Editing a minibinder against a Hymenobacter four-helix bundle protein

The target is a four-helix bundle protein from Hymenobacter: MHDYRELRVWQDAINLAVEVYQLTSLFPSSEKFNLVSQMNRAAVLVGSNIGEGAGRASNAEFTQFLHYASGSCTELITQIVIAERLGFASKEGAETVSARVQSVHRQIISLIQTLRKG

The starting binder is: EAFFSSEDSERAERAWREAFAAFREILRAARRRSGHHGHPFTFEEFDLLTDEELKYIDEKFLEALAVLRKERQ

The predicted pose of the binder on its target:
């Protein structure tokens, strides 16, 4: 089994976290304990669960962690829509980050399917 | 595309990996305090963190972001 740091999905999850922190750094300071915190937490949980799951002994355990990472992607997508509609994120910024989340989400689902068959 | 470039990217990448590691250790410590074990990390576990732990997590990631921004100048 290869080091999880070589996994494309983990590398992209790190990129996602960077992009979310960059996006939320532009939000009003009044949101630091509300939407900013929620988005940053969701983004960090994606990579954290991928990394933790990859270190587990079995594909079943890894799959369990990947399901939680998938849930965090769904949360983040919703929060990005909210941020755009509230005017905290530009349309372009929201679209860029949302595309990254969706790409990571698809990779997680694909990996789960691979682990089920192998 | 790699989101980090060249030798400077390696330093920024290490800073982000260290921030993730620190974050995971804080969550694991909170689980030990509360009796939670062996499960994937959830949003609900952030409710187990103190304000000081939450602040520390944010500081670690913001420091890692600052490293990346400096290297891109």
């Amino acid at each position: 089994m290869h080091d999880y740091r070589e996994l494309r999905v983990w590398q992209d999850a790190i990129n996602l976290a960077v992009e979310v922190y960059q996006l939320t750094s532009l939000f009003p300071s009044s949101e630091k304990f509300n939407l900013v915190s929620q988005m940053n937490r969701a983004a960090v949980l994606v990579g954290s669960n991928i990394g933790e799951g990859a270190g587990r002994a079995s594909n079943a355990e890894f799959t369990q962690f990947l399901h939680y990472a998938s849930g965090s992607c769904t949360e983040l997508i919703t929060q990005i829509v909210i941020a755009e509609r509230l005017g905290f994120a530009s349309k372009e910024g929201a679209e860029t980050v949302s595309a990254r989340v969706q790409s990571v989400h698809r990779q997680i689902i694909s990996l789960i399917q691979t682990l089920r068959k192998g | 595309e790699a989101f980090f470039s060249s030798e400077d990217s390696e330093r920024a990448e290490r800073a982000w990996r260290e921030a993730f590691a620190a974050f995971r250790e804080i969550l694991r410590a909170a689980r030990r305090r509360s009796g939670h074990h062996g499960h994937p990390f959830t949003f609900e576990e952030f409710d187990l963190l103190t304000d000081e732990e939450l602040k520390y997590i944010d500081e670690k990631f913001l420091e890692a972001l600052a490293v990346l921004r400096k290297e891109r100048q």

All structures and effects described here come from a prediction model rather than measurement, and real binding may differ.

Is the R17W/F20T/H39W candidate a weaker or stronger partner for the target? Much weaker, the model predicts. In the parent, binder Phe20 rests against target Ile14, Ala17, Val44 and Gly47, and binder Arg17 against target Arg5 and Trp10. Threonine is probably too small for Phe20's hydrophobic patch, but the candidate cannot be placed reliably, so its contacts are unknown.

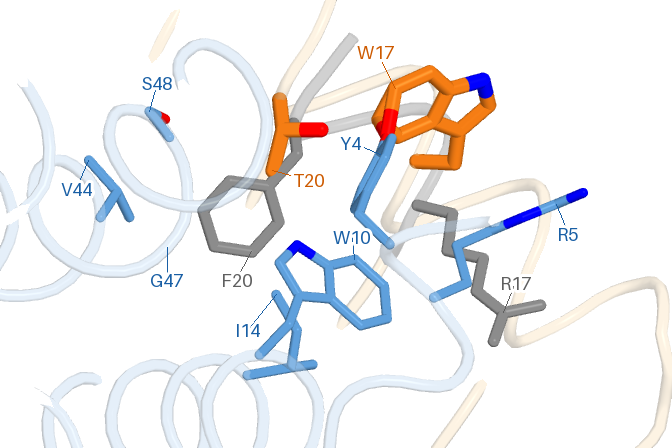
F20T and R17W, with old side chains in gray, new ones in orange, and target residues including Arg5, Trp10, Ile14 and Val44 in blue. Each close-up shows one of several predicted models, with close polar atoms joined by dashes; the text follows the consensus of the predictions, so the two can differ.

Is binding impaired by E1Q/R24M/F43M? No, it is predicted to improve, and this candidate becomes the parent. Binder Met24 lies against target Ser48, as the arginine did. At binder position 43, methionine keeps target Arg41 and trades Ala42, Leu45 and Glu75 for Gln38, while position 1 stays peripheral. An uncharged residue may be easier to bury at 24, though no edit is tested alone.

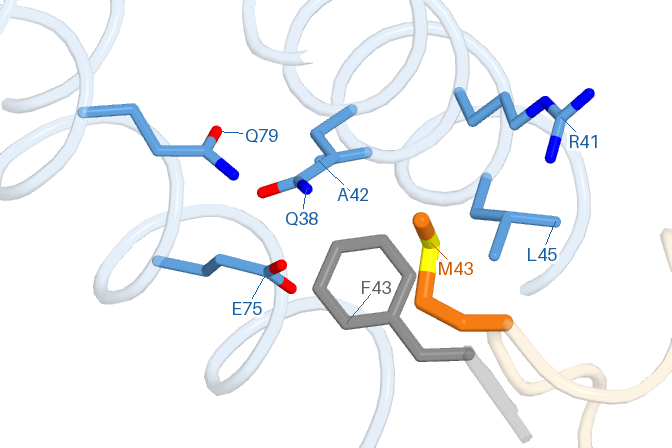
F43M near target Gln38, Arg41, Ala42, Leu45 and Glu75.

Is the L27M/L62Q candidate a poorer binder than the parent? Yes, its predicted binding is poorer. Binder Leu62 leans on target Tyr21, which glutamine only grazes, and Met27 gives up leucine's faint contact with target Leu45 and Ser48. Less hydrophobic cover may matter in this parent.

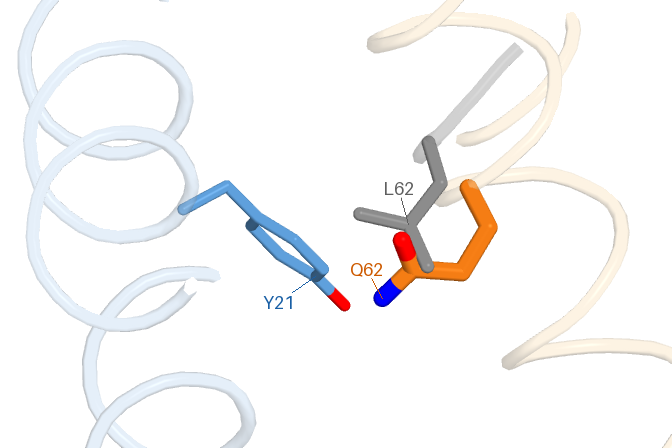
L62Q beside target Tyr21.

Does S5L/S6P/A21E make a weaker or stronger partner? Neither, by the prediction, so the parent stays. Binder positions 5 and 6 have no lasting contact before or after. Binder Glu21 gains a salt bridge to target Arg5, perhaps worth little because water competes for exposed charges.

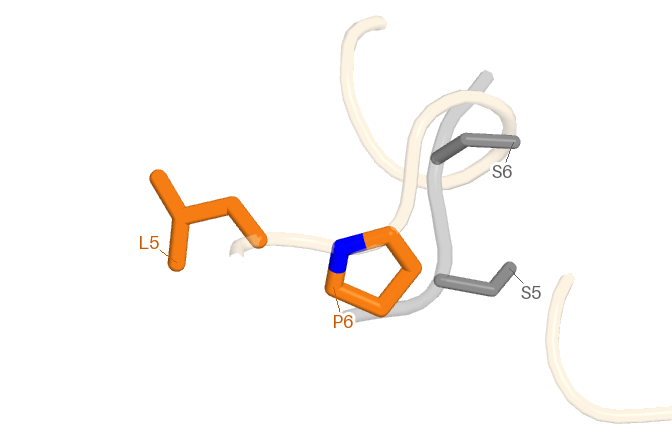
S5L and S6P, with the old binder overlaid on the new pose.

Does S5L/E7I/D58E impair binding? Not at all; predicted binding is enhanced, and the edits are kept. The binder's N-terminal loop makes new contacts: Leu5 forms a backbone hydrogen bond with target Gln22, Ile7 meets target Val18, and the unedited Phe4 settles against target Glu19, Gln22 and Leu23. Binder Glu58 keeps aspartate's hydrogen bond to target Tyr21. Replacing a charge with a hydrophobic side chain at 7 plausibly helps the loop dock.

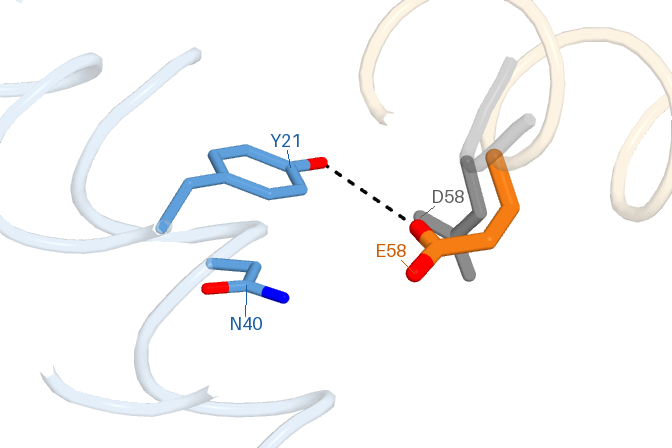
D58E with target Tyr21 and Asn40.

Is the L5D/M24H/F46Y candidate a poorer binder than this new parent? Yes, far poorer in the model. Binder Asp5 loses the backbone bond to target Gln22, and neighboring Phe4 leaves target Glu19, Gln22 and Leu23. Binder His24 hydrogen bonds to target Ser48 but loses Glu52, while binder Tyr46 still meets target Arg41 and Leu45. The loosened loop is a likely contributor.

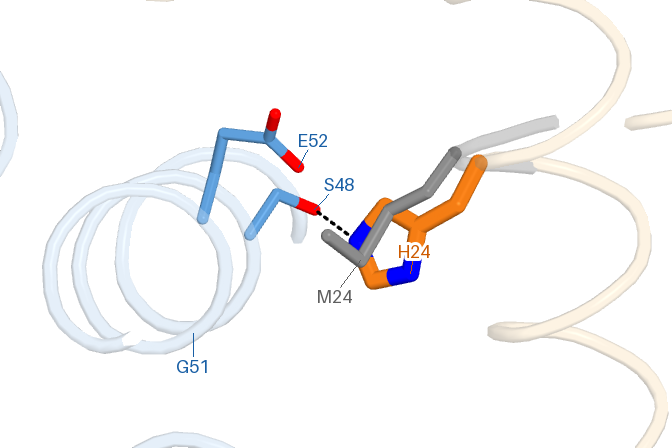
M24H with target Ser48, Gly51 and Glu52.

Is the R17E/F20L/L68I candidate a weaker or stronger partner? It is expected to be much weaker. Binder Leu20 only skims the patch that phenylalanine filled, and Glu17 loses its packing against target Arg5 and Trp10. Removing the repulsion from target Arg5 looks attractive, but neither that nor binder Ile68's firmer contact with target Val18 seems to repay the lost packing.

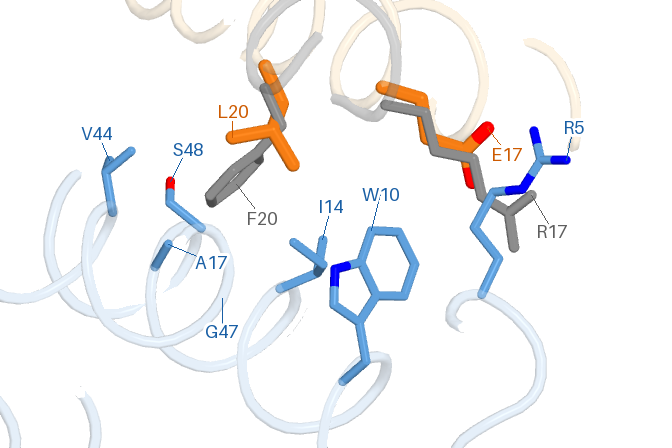
F20L and R17E among target Arg5, Trp10, Ile14, Ala17 and Val44.

Is binding impaired by G38W/H39W/L65E? Yes, severely, according to the prediction. Binder Trp38 stays as marginal as the glycine, and position 39 shifts from target Tyr68 to Gln64. Binder Glu65 keeps target Gln22 but lets go of Tyr21, as do binder Glu58 and Leu62. A carboxylate is probably a poor substitute for leucine beside that ring.

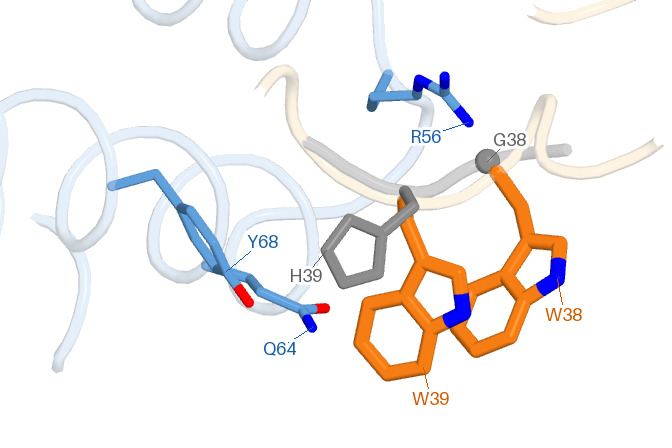
H39W and G38W near target Arg56, Gln64 and Tyr68.

Does the F23M/H39I/E58F candidate bind more poorly than the parent? Yes, it is predicted to be far poorer, and no dependable pose emerges. In the parent, binder Phe23 covers target Val44, Leu45 and Ser48, binder His39 meets target Tyr68, and binder Glu58 hydrogen bonds to target Tyr21. Phenylalanine cannot make that bond, but the cause remains unresolved.

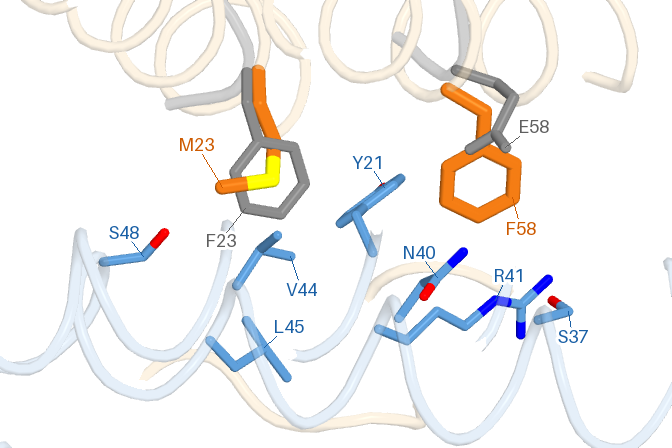
F23M and E58F with target Tyr21, Asn40, Val44, Leu45 and Ser48.

Does F4Y/F46W/L65H give a weaker or stronger partner? A much weaker one in the model, again with no trustworthy placement. Binder Phe4 normally nestles among target Glu19, Gln22, Leu23, Gly93, Thr96 and Val97, where an extra hydroxyl may not fit. Binder Trp46 could crowd target Arg41 and Leu45, and binder His65 offers target Tyr21 a more polar neighbor.

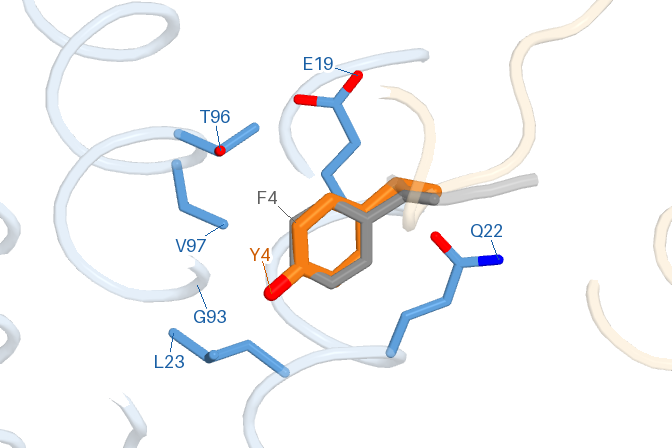
F4Y among target Glu19, Gln22, Leu23, Gly93, Thr96 and Val97.

Does binding suffer with F3P/H39R/V67A? Yes, predicted binding drops. Binder Pro3 loses phenylalanine's contact with target Gly93, and binder Arg39 leaves target Tyr68 to merely brush Phe65. Binder position 67 stays out of contact. Unedited binder Phe4, Phe20 and Phe23 also shift their contacts, so the cost may be spread out.

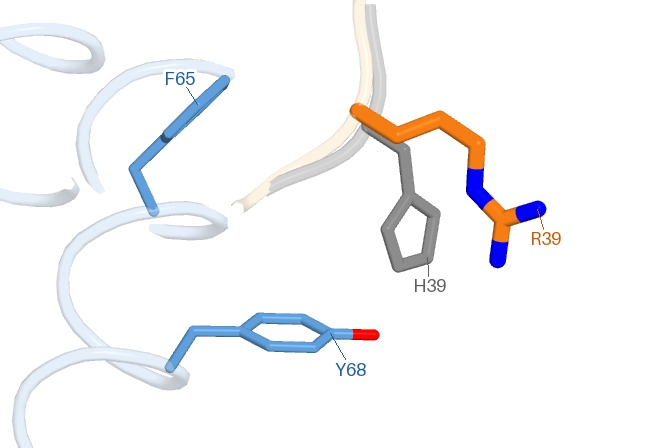
H39R near target Phe65 and Tyr68.

Is L27M/L62Q, now made on the current parent, a poorer binder? No, this time it is predicted to be better, and it becomes the parent. As before, binder Met27 has no lasting contact and Gln62 loosens the packing on target Tyr21. These contacts do not explain the reversal. The parent has since gained S5L/E7I/D58E, which suggests that the effect depends on the surrounding sequence.

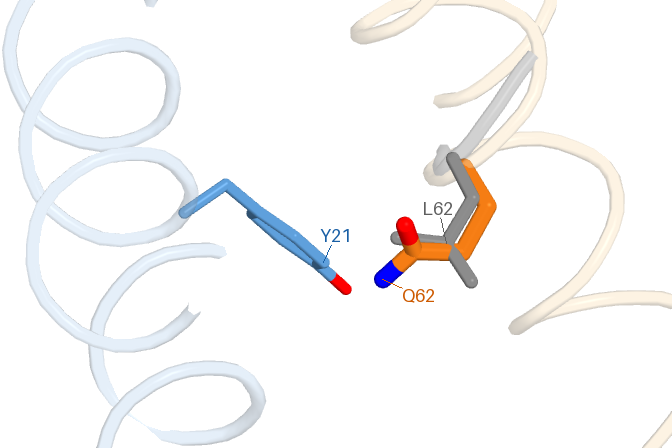
L62Q next to target Tyr21.

Is the F4D/F41S/L68I candidate a weaker or stronger partner? Far weaker, as modelled. Binder Asp4 abandons phenylalanine's pocket, and Leu5 and Ile7 lose their holds too. Binder Ser41 gives up the packing on target Ser48, Asn49 and Glu52, along with the backbone bond to Asn49. Binder Ile68 again reaches target Val18, but losing the aromatic anchors probably outweighs that.

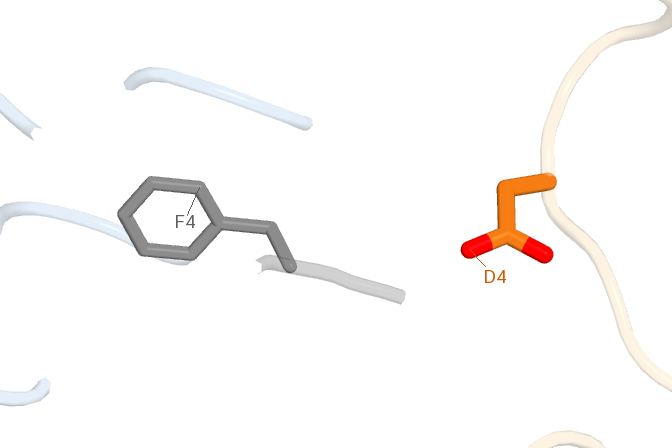
F4D, with the old binder superimposed on the new pose.

Is binding impaired by D8K/F23A/H39R? No, it is expected to strengthen, and these edits carry forward. Binder Ala23 sheds most of phenylalanine's contact with target Val44, Leu45 and Ser48, while binder positions 8 and 39 still make little or none. However, binder Met24 gains target Gly51, binder Arg31 forms a salt bridge with target Glu52, and binder Gly38 makes a backbone hydrogen bond with target Arg56. Removing the ring may let this stretch sit closer.

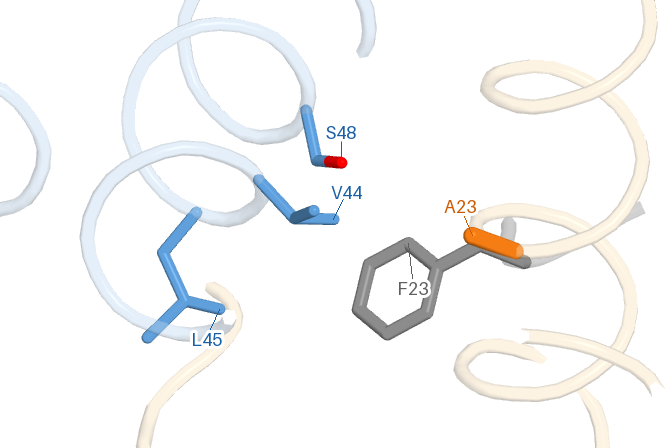
F23A facing target Val44, Leu45 and Ser48.

Is the E13L/H36L/V67L candidate a poorer binder than the parent? No, it is predicted to be about equivalent, and it is not kept. Binder Leu13 just reaches target Ile14, while positions 36 and 67 remain off the interface. The added leucines apparently have little to pack against.

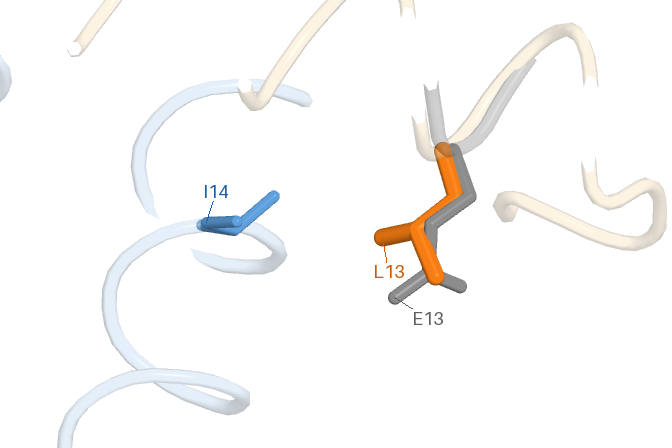
E13L near target Ile14.

Does R39Q/F41N/F46M make a weaker or stronger partner? Weaker, the model suggests. Binder Asn41, like serine earlier, loses target Ser48, Asn49 and Glu52. Binder Met46 keeps target Arg41 and Leu45 but drops Val44, and binder Gln39 stays marginal. New contacts from binder Leu54 and Glu58 do not seem to make up for the missing rings.

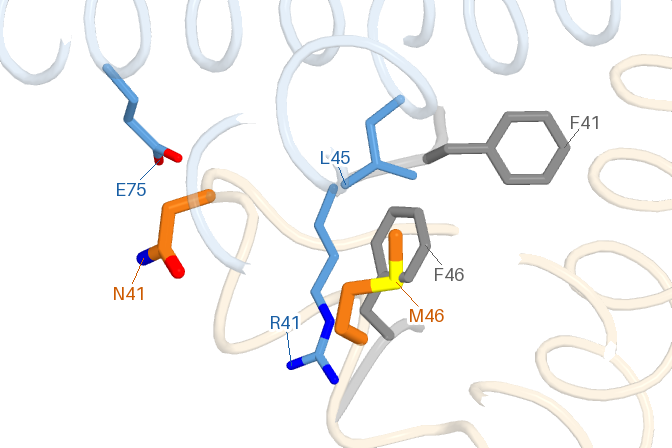
F41N and F46M near target Arg41, Leu45 and Glu75, with the old binder overlaid on the new pose.

Does F20S/M24S/F46Q impair binding? Yes, predicted binding falls sharply, leaving no reliable pose to inspect. The parent's side chains at these positions cover target Ile14, Ala17 and much of the helix face from Arg41 to Glu52. Smaller, polar replacements would presumably leave that surface bare.

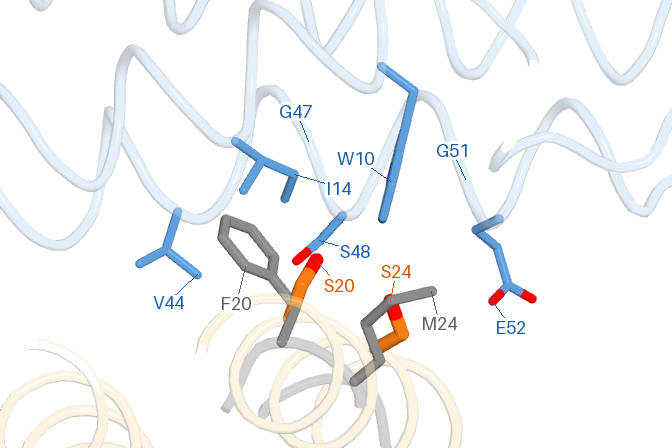
F20S and M24S with target Ile14, Val44, Gly47, Ser48, Gly51 and Glu52.

Is the A2P/F3P/V67L candidate a poorer binder than the parent? No, the two are about equal in the model, and the parent stays. Binder Pro2 and Pro3 only graze target Leu26 and Gln22, and binder Leu67 makes no lasting contact. The residues they replace were similarly uninvolved, which may explain the tolerance.

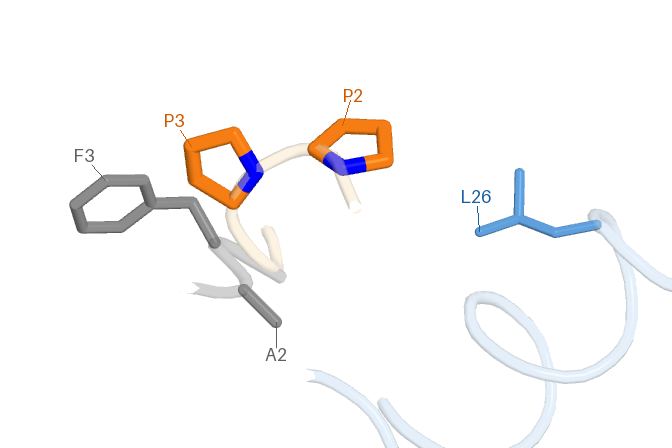
A2P and F3P near target Leu26, with the old binder laid over the new pose.

The best design combines E1Q/R24M/F43M, S5L/E7I/D58E, L27M/L62Q and D8K/F23A/H39R. It is predicted to bind far better than the starting binder, with a confidently modelled interface.

Its sequence is: QAFFLSIKSERAERAWREAFAAAMEIMRAARRRSGHHGRPFTMEEFDLLTDEELKYIEEKFQEALAVLRKERQ

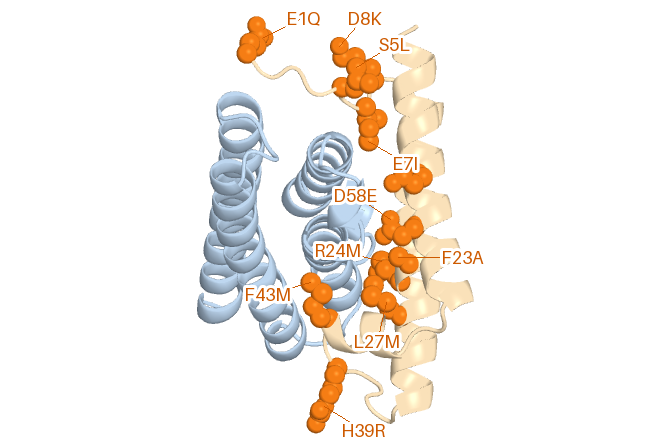
The final complex, with the target in pale blue, the binder in pale orange and side chains that differ from the start as orange spheres.

Against this target, the predictions favor aromatic anchors: binder Phe4 between target Leu23 and Val97, binder Phe20 between target Ile14 and Val44, binder Phe41 by target Asn49, and binder Phe46 over target Arg41 and Leu45. Every candidate that replaces one fares worse, although always alongside other edits.

Around those anchors, the predictions favor hydrophobic support from the binder: Leu5 and Ile7 in the docked loop, Met24 against target Ser48 and Gly51, Met43 against target Arg41, and Leu65 with the untested Trp16 and Phe61 around target Tyr21. Polar contacts complete the fit, with binder Glu58 bonding to target Tyr21 and binder Arg28 and Arg31 pairing with target Glu52. A small alanine is enough at binder position 23.

The changes to avoid, by these predictions, are shrinking or enlarging the anchors, making them polar, and placing acidic residues at binder positions 5, 17 or 65. Extra leucines away from the interface bring no evident gain.